# Antibody Fv variants against a Flavobacteriaceae TfoX N-terminal domain protein

The target is a TfoX N-terminal domain-containing protein from Flavobacteriaceae.

Target sequence: MAASTDYLDFILDQLSNWKTIHYKRMFGCIGLYADDLMFGIVSKELLYFKVDESNKADYLAAGSEALKLFKNNSVVASFYEVPIEILEDANQVIAWAKVSLEIQKSKDKK

Starting Fv, numbered sequentially along each chain: VH: QVQLQESGPGLVKPSETLSLTCTVSGFPVRKAHWHWVRQAPGKGLEWLGVIYKNGRTKYNTPFTSRLTISVDTSKNQFSLKLSSVTAADTAVYYCARANKHSFDHWGQGTLVTVSS VL: EIVLTQSPDFQSVTPKEKVTITCRASQSVYSLLHWYQQKPDQSPKLLIKHVSTLHSGIPSRFSGSGSGTDFTLTINSLEAEDAATYYCQQSRKTPYTFGQGTKLEIK

A model of the two together, with the target as the first chain:
């Protein structure tokens, strides 16, 4: 089994007490979905969550950086690395994931 | 390049506090997670604890009541205090930087001997 | 606490031979398993991160494999300078833990 498959399994286990999480392999990464909305991304053994002005300060205070994708390392400004100290605590990573899902729900209202 | 250097007394009396400092050069101490690891003579590696970028700490279970890890950003240093030491605390102490879950830089290590 | 058990504890080996060191975890660490080399009187040095990714500057004769609870470090043509103690380490959760070490000596 590839190491990246095992990392995905780790992330799914950390979120398992929250919601049914679906995933799709995408261009160079894995999208994480709850309620049919993409709230997170796994890339290169790192986890990223959706960010806007409501939660950005927490990521910046932890020293997290925005996701860089594609061969030219283009910045995806709305997804930031989940801090390791949050990721290691299932309750905290779930709490942060919930905020990211709510951000996506607010943008999905039409 | 990033360099880590431990410093502090090499001899500490039983029941006193072991105090070490890790001086970081070539990298801002505020931008990484910093760890202490020790190795008793002839023994393996033992993780002691971490201080995260946000200032929170986690300590290995046997040390939760005796260990303090702190950061001084003005000196670009982080430190270890281990109270109530015994001979069992004699070890080489290493400071280390974590990057994506692994320890990619280590200090040279400093031997601390606990003896009367 | 996650216990890592290495095998063997000690191995005397001939240069150019293939060497295999195993690490077994008491519970799954997924891919959060790393390998270090420590030469006599030196600090540990990162060899392999996340099971199989060689750290910068590490010779290609070193490789890692495994998943979950069973992991292997392989040295594919031992050099004399590889005489050292090797440790696995998990970062799945605190407290981070190391295996007890595997000491390699040259015959």
């Amino acid at each position: 089994m590839a190491a990246s498959t095992d990392y995905l399994d780790f992330i799914l286990d950390q979120l398992s007490n929250w919601k049914t999480i679906h995933y799709k392999r995408m261009f160079g990464c894995i999208g994480l979905y709850a309620d049919d909305l993409m709230f997170g991304i796994v890339s290169k053994e790192l986890l990223y969550f959706k960010v806007d002005e409501s939660n950005k300060a927490d990521y910046l205070a932890a020293g997290s950086e925005a996701l860089k994708l594609f061969k030219n390392n283009s910045v995806v400004a709305s997804f930031y690395e989940v801090p390791i100290e949050i990721l290691e605590d299932a309750n905290q990573v779930i709490a942060w994931a919930k905020v990211s899902l709510e951000i996506q729900k607010s943008k999905d209202k039409k | 390049q990033v360099q880590l250097q431990e410093s502090g007394p090499g001899l500490v009396k039983p029941s006193e506090t072991l105090s070490l400092t890790c001086t970081v050069s070539g990298f801002p101490v505020r931008k990484a997670h910093w760890h202490w690891v020790r190795q008793a003579p002839g023994k393996g590696l033992e993780w002691l604890g971490v201080i995260y970028k946000n200032g929170r700490t986690k300590y290995n279970t046997p040390f939760t009541s005796r260990l303090t890890i702190s950061v001084d950003t003005s000196k670009n240093q982080f430190s270890l205090k281990l109270s109530s030491v015994t001979a069992a605390d004699t070890a080489v102490y290493y400071c280390a930087r974590a990057n994506k879950h692994s320890f990619d830089h280590w200090g040279q290590g400093t031997l601390v001997t606990v003896s009367s | 606490e996650i216990v890592l058990t290495q095998s063997p504890d000690f191995q005397s080996v001939t240069p150019k031979e293939k060497v295999t060191i195993t690490c077994r975890a008491s519970q799954s660490v997924y891919s959060l398993l790393h390998w270090y080399q420590q030469k006599p009187d030196q600090s540990p040095k990162l060899l392999i991160k996340h099971v199989s990714t060689l750290h910068s500057g590490i010779p290609s004769r070193f490789s890692g494999s495994g998943s979950g609870t069973d992991f292997t470090l392989t040295i594919n043509s031992l050099e004399a300078e590889d005489a050292a103690t090797y440790y696995c380490q998990q970062s799945r959760k605190t407290p981070y833990t190391f295996g007890q070490g595997t000491k390699l000596e040259i015959k």

Every structure here, and every gain, loss or tie in binding, is computed rather than measured.

## The contacts around target E88, E85 and L46

The first trial changes Y to H at light-chain position 96, in CDR-L3, where the tyrosine hydrogen-bonds to target E88. Judged against the starting design, our initial template, the substitution is predicted to diminish binding. No reliable pose emerges, but histidine may be too short to reach the carboxylate.

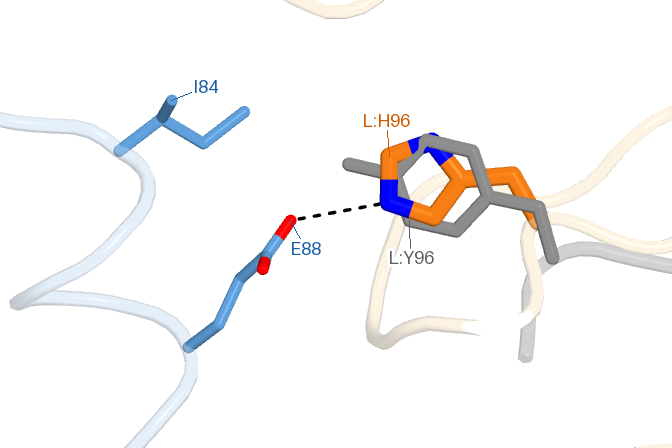
Light-chain Y to H at position 96 near target I84 and E88, with the old side chain gray, the new one orange and target residues blue. Throughout, dashed lines are the polar contacts of just the one model drawn; the description keeps to bonds found in a majority of the models.

Trial 2 pairs Y to W at light-chain position 96 with K to M at heavy-chain position 100, whose CDR-H3 lysine rests against target L46. The pair is predicted to disfavor complex formation. The pose is uncertain, and either the missing hydroxyl or the lost positive charge could matter on this acidic surface.

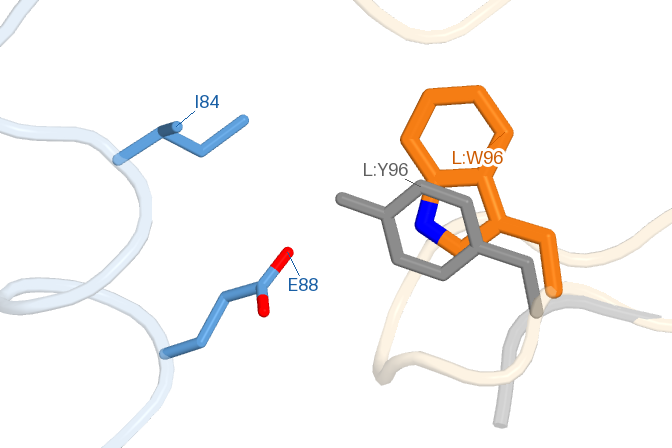
Light-chain Y to W at position 96, with target I84 and E88.

Trial 3 changes N to E at heavy-chain position 54, in CDR-H2, replacing a hydrogen-bond partner of target E85. The computed verdict is a much worse binder. There is no dependable pose, though repulsion between neighboring carboxylates is a natural suspect.

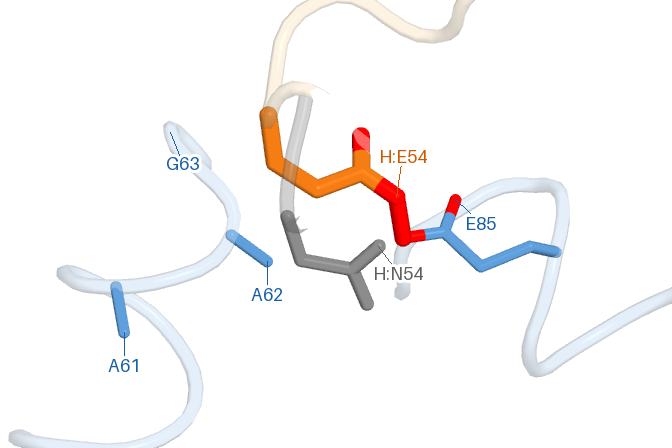
Heavy-chain N to E at position 54, with target A61, A62, G63 and E85.

## Target Y7 and F10, and the helix from I84 to E88

Trial 4 makes two light-chain substitutions: L to W at position 32, which lies against target Y7 and F10, and T to H at position 94, which grazes target E88. For predicted binding, the pair is strongly detrimental. Tryptophan may crowd the target's rings, but without a clear pose or separate variants I cannot assign blame.

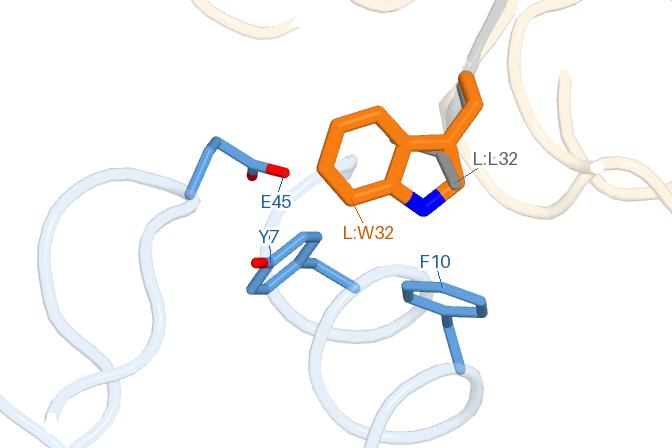
Light-chain L to W at position 32, overlaid on the template's pose, with target Y7, F10 and E45.

Trial 5 changes K to F at heavy-chain position 100 and H to W at position 101, residues that touch target L46 and I84 respectively. Relative to the template, modelled binding falls sharply. The variant cannot be placed reliably; perhaps CDR-H3 lacks room for two bulky rings.

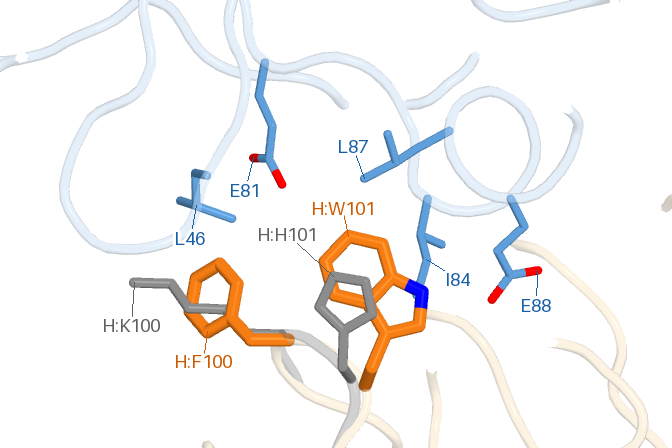
Heavy-chain K to F at position 100 and H to W at 101, overlaid on the template's pose, with target L46, E81, I84, L87 and E88.

Trial 6 changes only H to M at heavy-chain position 101, against target I84. Complex formation is expected to be essentially unaffected, and the template stays. Methionine keeps that contact, plausibly because it flexes to fit, although heavy-chain Y52 loses target I84 and light-chain S31 loses target A3.

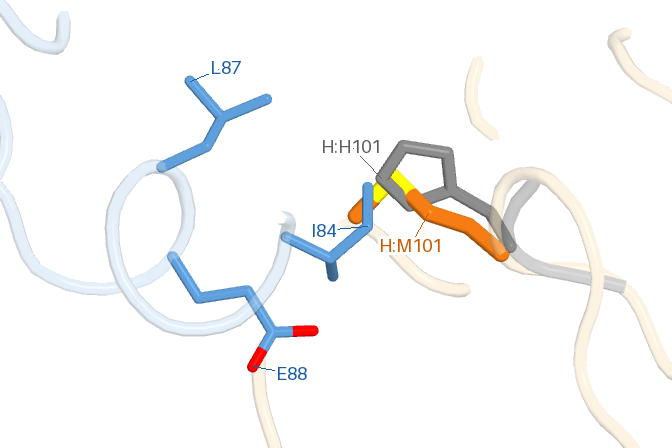
Heavy-chain H to M at position 101, with target I84, L87 and E88.

Trial 7 changes Y to K at heavy-chain position 52, whose ring covers target I84 and E85 while its hydroxyl bonds to E88. The prediction is a far poorer binder. No clear pose results, but complementary charge seems a poor replacement for the ring and its hydrogen bond.

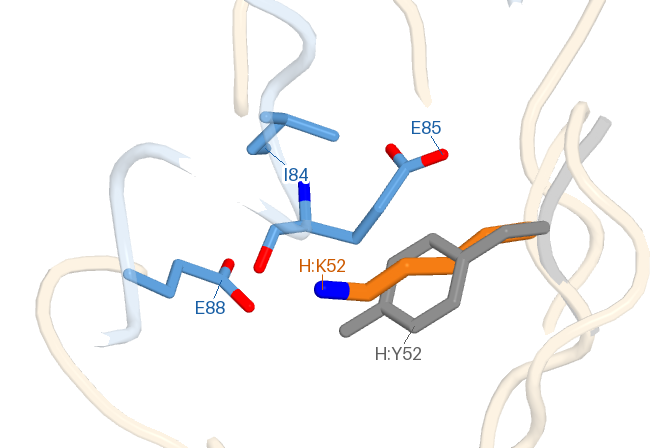
Heavy-chain Y to K at position 52, overlaid on the template's pose, with target I84, E85 and E88.

Trial 8 changes Y to F at light-chain position 96, the other partner of target E88. In the model, this disfavors complex formation. The pose is unresolved, but only the hydroxyl has gone, which points to its hydrogen bond and fits the histidine and tryptophan results.

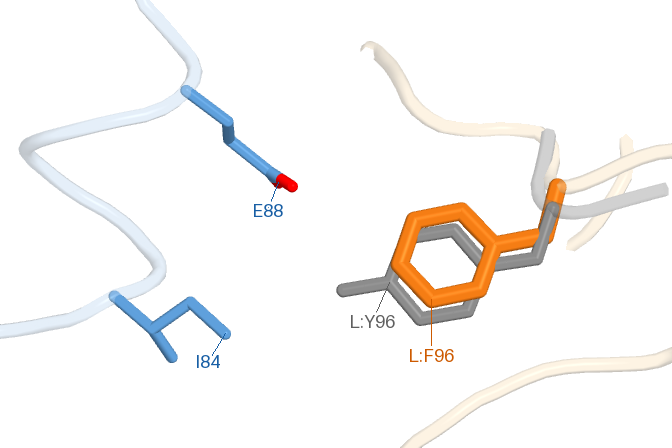
Light-chain Y to F at position 96, with target I84 and E88.

Trial 9 combines H to F at heavy-chain position 101, on target I84, with V to A at light-chain position 51, which has no lasting target contact. As far as computed binding goes, this is highly detrimental. With no trustworthy pose, either a poorly fitting ring or weakened support for CDR-L2 remains possible.

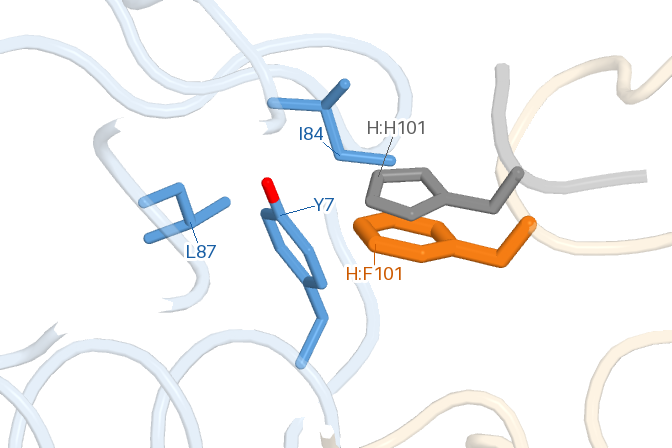
Heavy-chain H to F at position 101, with target Y7, I84 and L87.

Trial 10 changes H to Y at heavy-chain position 33, a CDR-H1 residue that also leans on target I84. Judged against the template, predicted binding improves, and this variant becomes the template. Tyrosine still meets I84, while heavy-chain Y52 loses that contact and light-chain S31 loses target A3. The larger ring may cover the isoleucine better, though the contacts alone do not explain the gain.

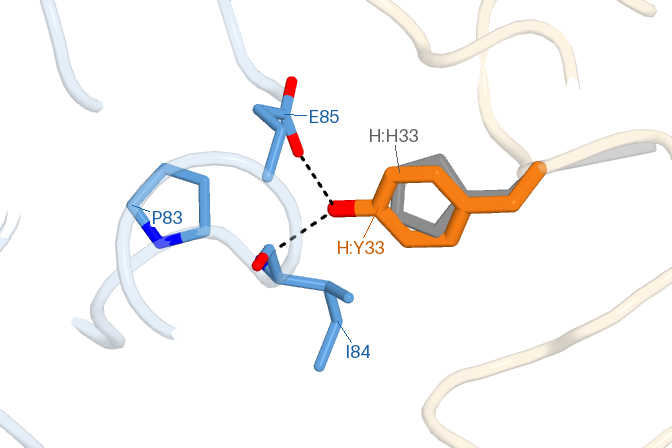
Heavy-chain H to Y at position 33, with target P83, I84 and E85.

Trial 11 changes Y to Q at heavy-chain position 33 and Y to N at light-chain position 96, partners of target I84 and E88 respectively. Together they are expected to strongly disfavor the complex. The glutamine still touches I84, but the asparagine makes no stable contact. Heavy-chain Y52 regains target I84 and heavy-chain K58 forms a salt bridge with target E88, apparently without making up for the two tyrosines.

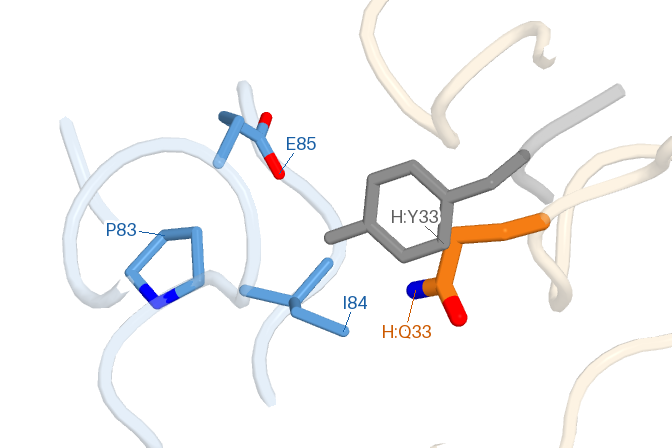
Heavy-chain Y to Q at position 33, with target P83, I84 and E85.

Trial 12 combines Y to N at heavy-chain position 33, on target I84, with Y to F at light-chain position 30, which lies along target D9, F10 and D13. This is probably a much worse binder, by the computation. No firm pose is available; reduced cover of I84 and the missing light-chain hydroxyl could both contribute.

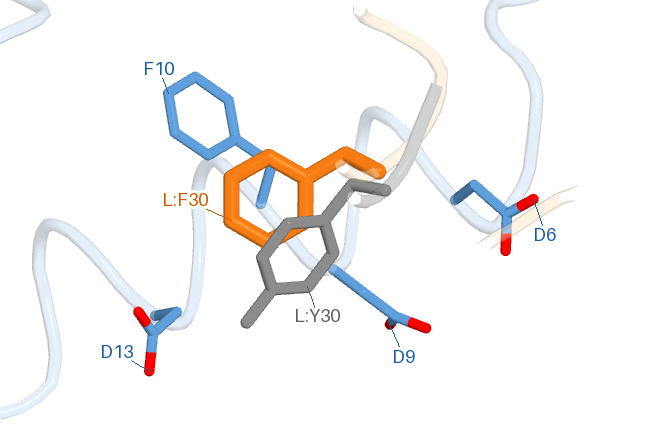
Light-chain Y to F at position 30, overlaid on the template's pose, with target D6, D9, F10 and D13.

## The CDR-H2 and CDR-H3 side

Trial 13 changes N to S at heavy-chain position 54, now only brushing target E85, and K to H at heavy-chain position 100, against target L46. For predicted binding the pair is beneficial, and both enter the template. Serine touches target A62 and hydrogen-bonds to E85, while histidine keeps target L46 and bonds to the K44 backbone. Heavy-chain H101 also bonds to the target E45 backbone, heavy-chain K31 forms a salt bridge with target E65, and heavy-chain Y52 regains target I84. The loops seem to seat more closely, though neither substitution can take sole credit.

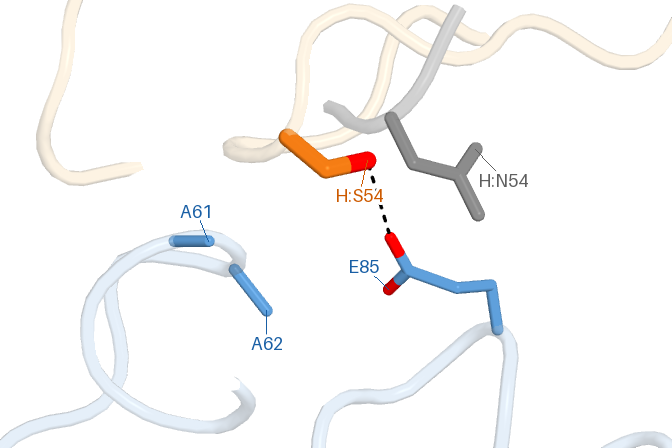
Heavy-chain N to S at position 54, with target A61, A62 and E85.

Trial 14 changes A to L at heavy-chain position 98, a CDR-H3 residue with no persistent target contact. Compared with the template, modelled binding improves, so the leucine is carried forward. It only grazes target I84, which hardly explains the gain; it may instead fill space and steady the loop.

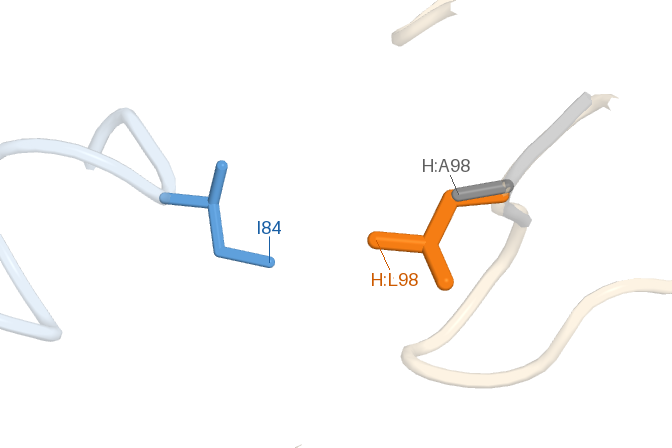
Heavy-chain A to L at position 98, with target I84.

Trial 15 changes H to Y at heavy-chain position 101, which now packs against target Y7 and I84 and hydrogen-bonds to Y7 and the E45 backbone. The substitution is predicted to disfavor complex formation. Tyrosine keeps all but the backbone bond, and light-chain R92 loses its salt bridge to target D13. Since methionine is tolerated earlier, ring bulk may matter more than that backbone bond alone.

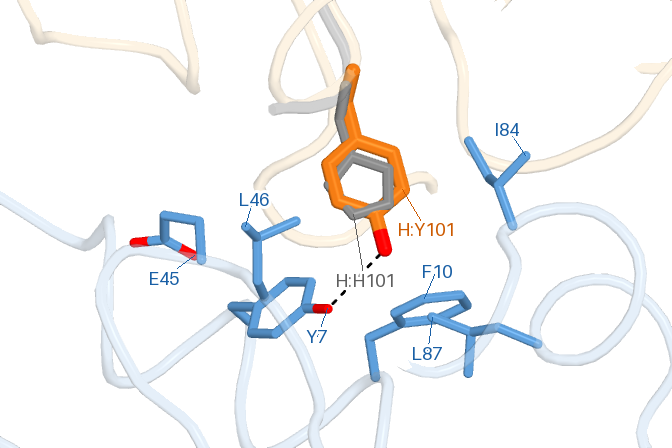
Heavy-chain H to Y at position 101, with target Y7, F10, E45, L46, I84 and L87.

Trial 16 changes R to H at heavy-chain position 56, which has no regular partner on the target. It computes as a neutral change and is not kept. Histidine likewise makes no sustained contact, presumably explaining the indifference.

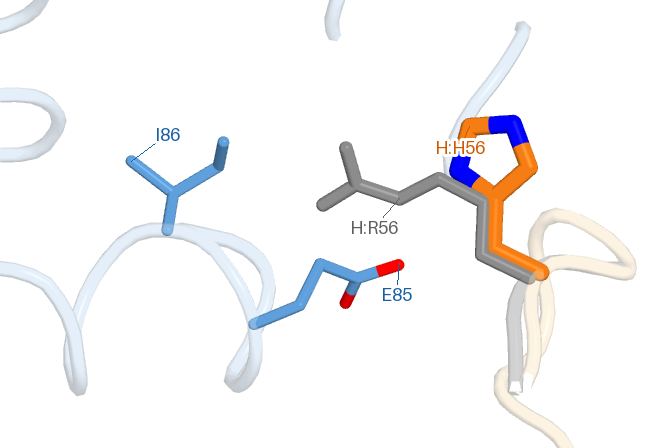
Heavy-chain R to H at position 56, with target E85 and I86.

## The CDR-H1 and CDR-L1 contacts

Trial 17 changes Y to V at heavy-chain position 33, which now both covers target I84 and bonds to its backbone, and L to D at light-chain position 32, against target Y7 and F10. For expected binding, this is severely detrimental. Valine just skims I84, aspartate scarcely reaches F10, and heavy-chain H101 loses its hold on target Y7 and the E45 backbone. Thinner packing and a charge beside aromatic rings are both plausible causes.

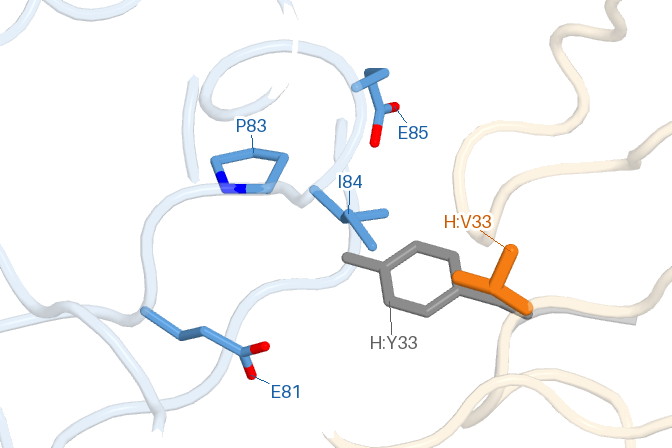
Heavy-chain Y to V at position 33, with target E81, P83, I84 and E85.

Trial 18 changes Y to N at light-chain position 30, where tyrosine lies along target D9, F10 and D13 and hydrogen-bonds to D13. Predicted binding is about level with the template, which stays. Asparagine retains the F10 contact and the D13 bond, suggesting the ring is dispensable, although light-chain R92 loses its salt bridge to target D13.

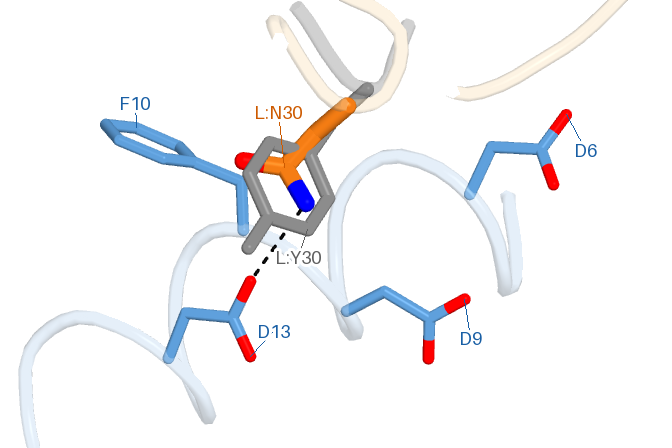
Light-chain Y to N at position 30, with target D6, D9, F10 and D13.

## The whole interface

The best design is the template from trial 14, predicted to bind far better than the start. Its substitutions are all in the heavy chain: H to Y at position 33, N to S at 54, A to L at 98 and K to H at 100.

Final Fv: VH: QVQLQESGPGLVKPSETLSLTCTVSGFPVRKAYWHWVRQAPGKGLEWLGVIYKSGRTKYNTPFTSRLTISVDTSKNQFSLKLSSVTAADTAVYYCARLNHHSFDHWGQGTLVTVSS VL: EIVLTQSPDFQSVTPKEKVTITCRASQSVYSLLHWYQQKPDQSPKLLIKHVSTLHSGIPSRFSGSGSGTDFTLTINSLEAEDAATYYCQQSRKTPYTFGQGTKLEIK

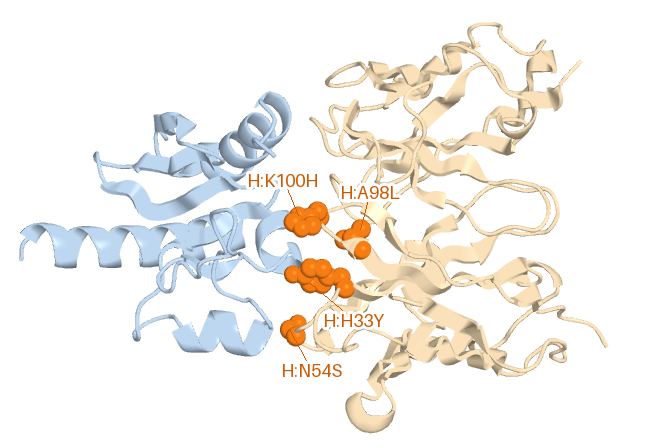
The final complex, with the target pale blue, the binder pale orange and side chains that differ from the start as orange spheres.

The predictions favor a binder that surrounds target I84 with well-fitted side chains and offers hydroxyls to the neighboring glutamates. That means tyrosine at heavy-chain 33 for I84, with leucine nearby at 98, and tyrosines at heavy-chain 52 and light-chain 96 for target E88. Serine at heavy-chain 54 and histidine at 100, facing target E85 and L46, are favored as a pair. Heavy-chain 101 suits a compact histidine, with flexible methionine tolerated in the starting design.

On the target's N-terminal helix, the favored models keep hydrophobic light-chain L32 against Y7 and F10, and a hydrogen-bond donor at light-chain 30 for D13. Light-chain R92 and heavy-chain K31 and K53 form salt bridges with target D13, E65 and E81, though no trial varies them.

The predictions argue against an acid at heavy-chain 54, larger rings at heavy-chain 101, and losing either tyrosine that meets target E88. Smaller side chains at heavy-chain 33, and bulk or charge at light-chain 32, also look unfavorable, but that evidence comes only from paired substitutions.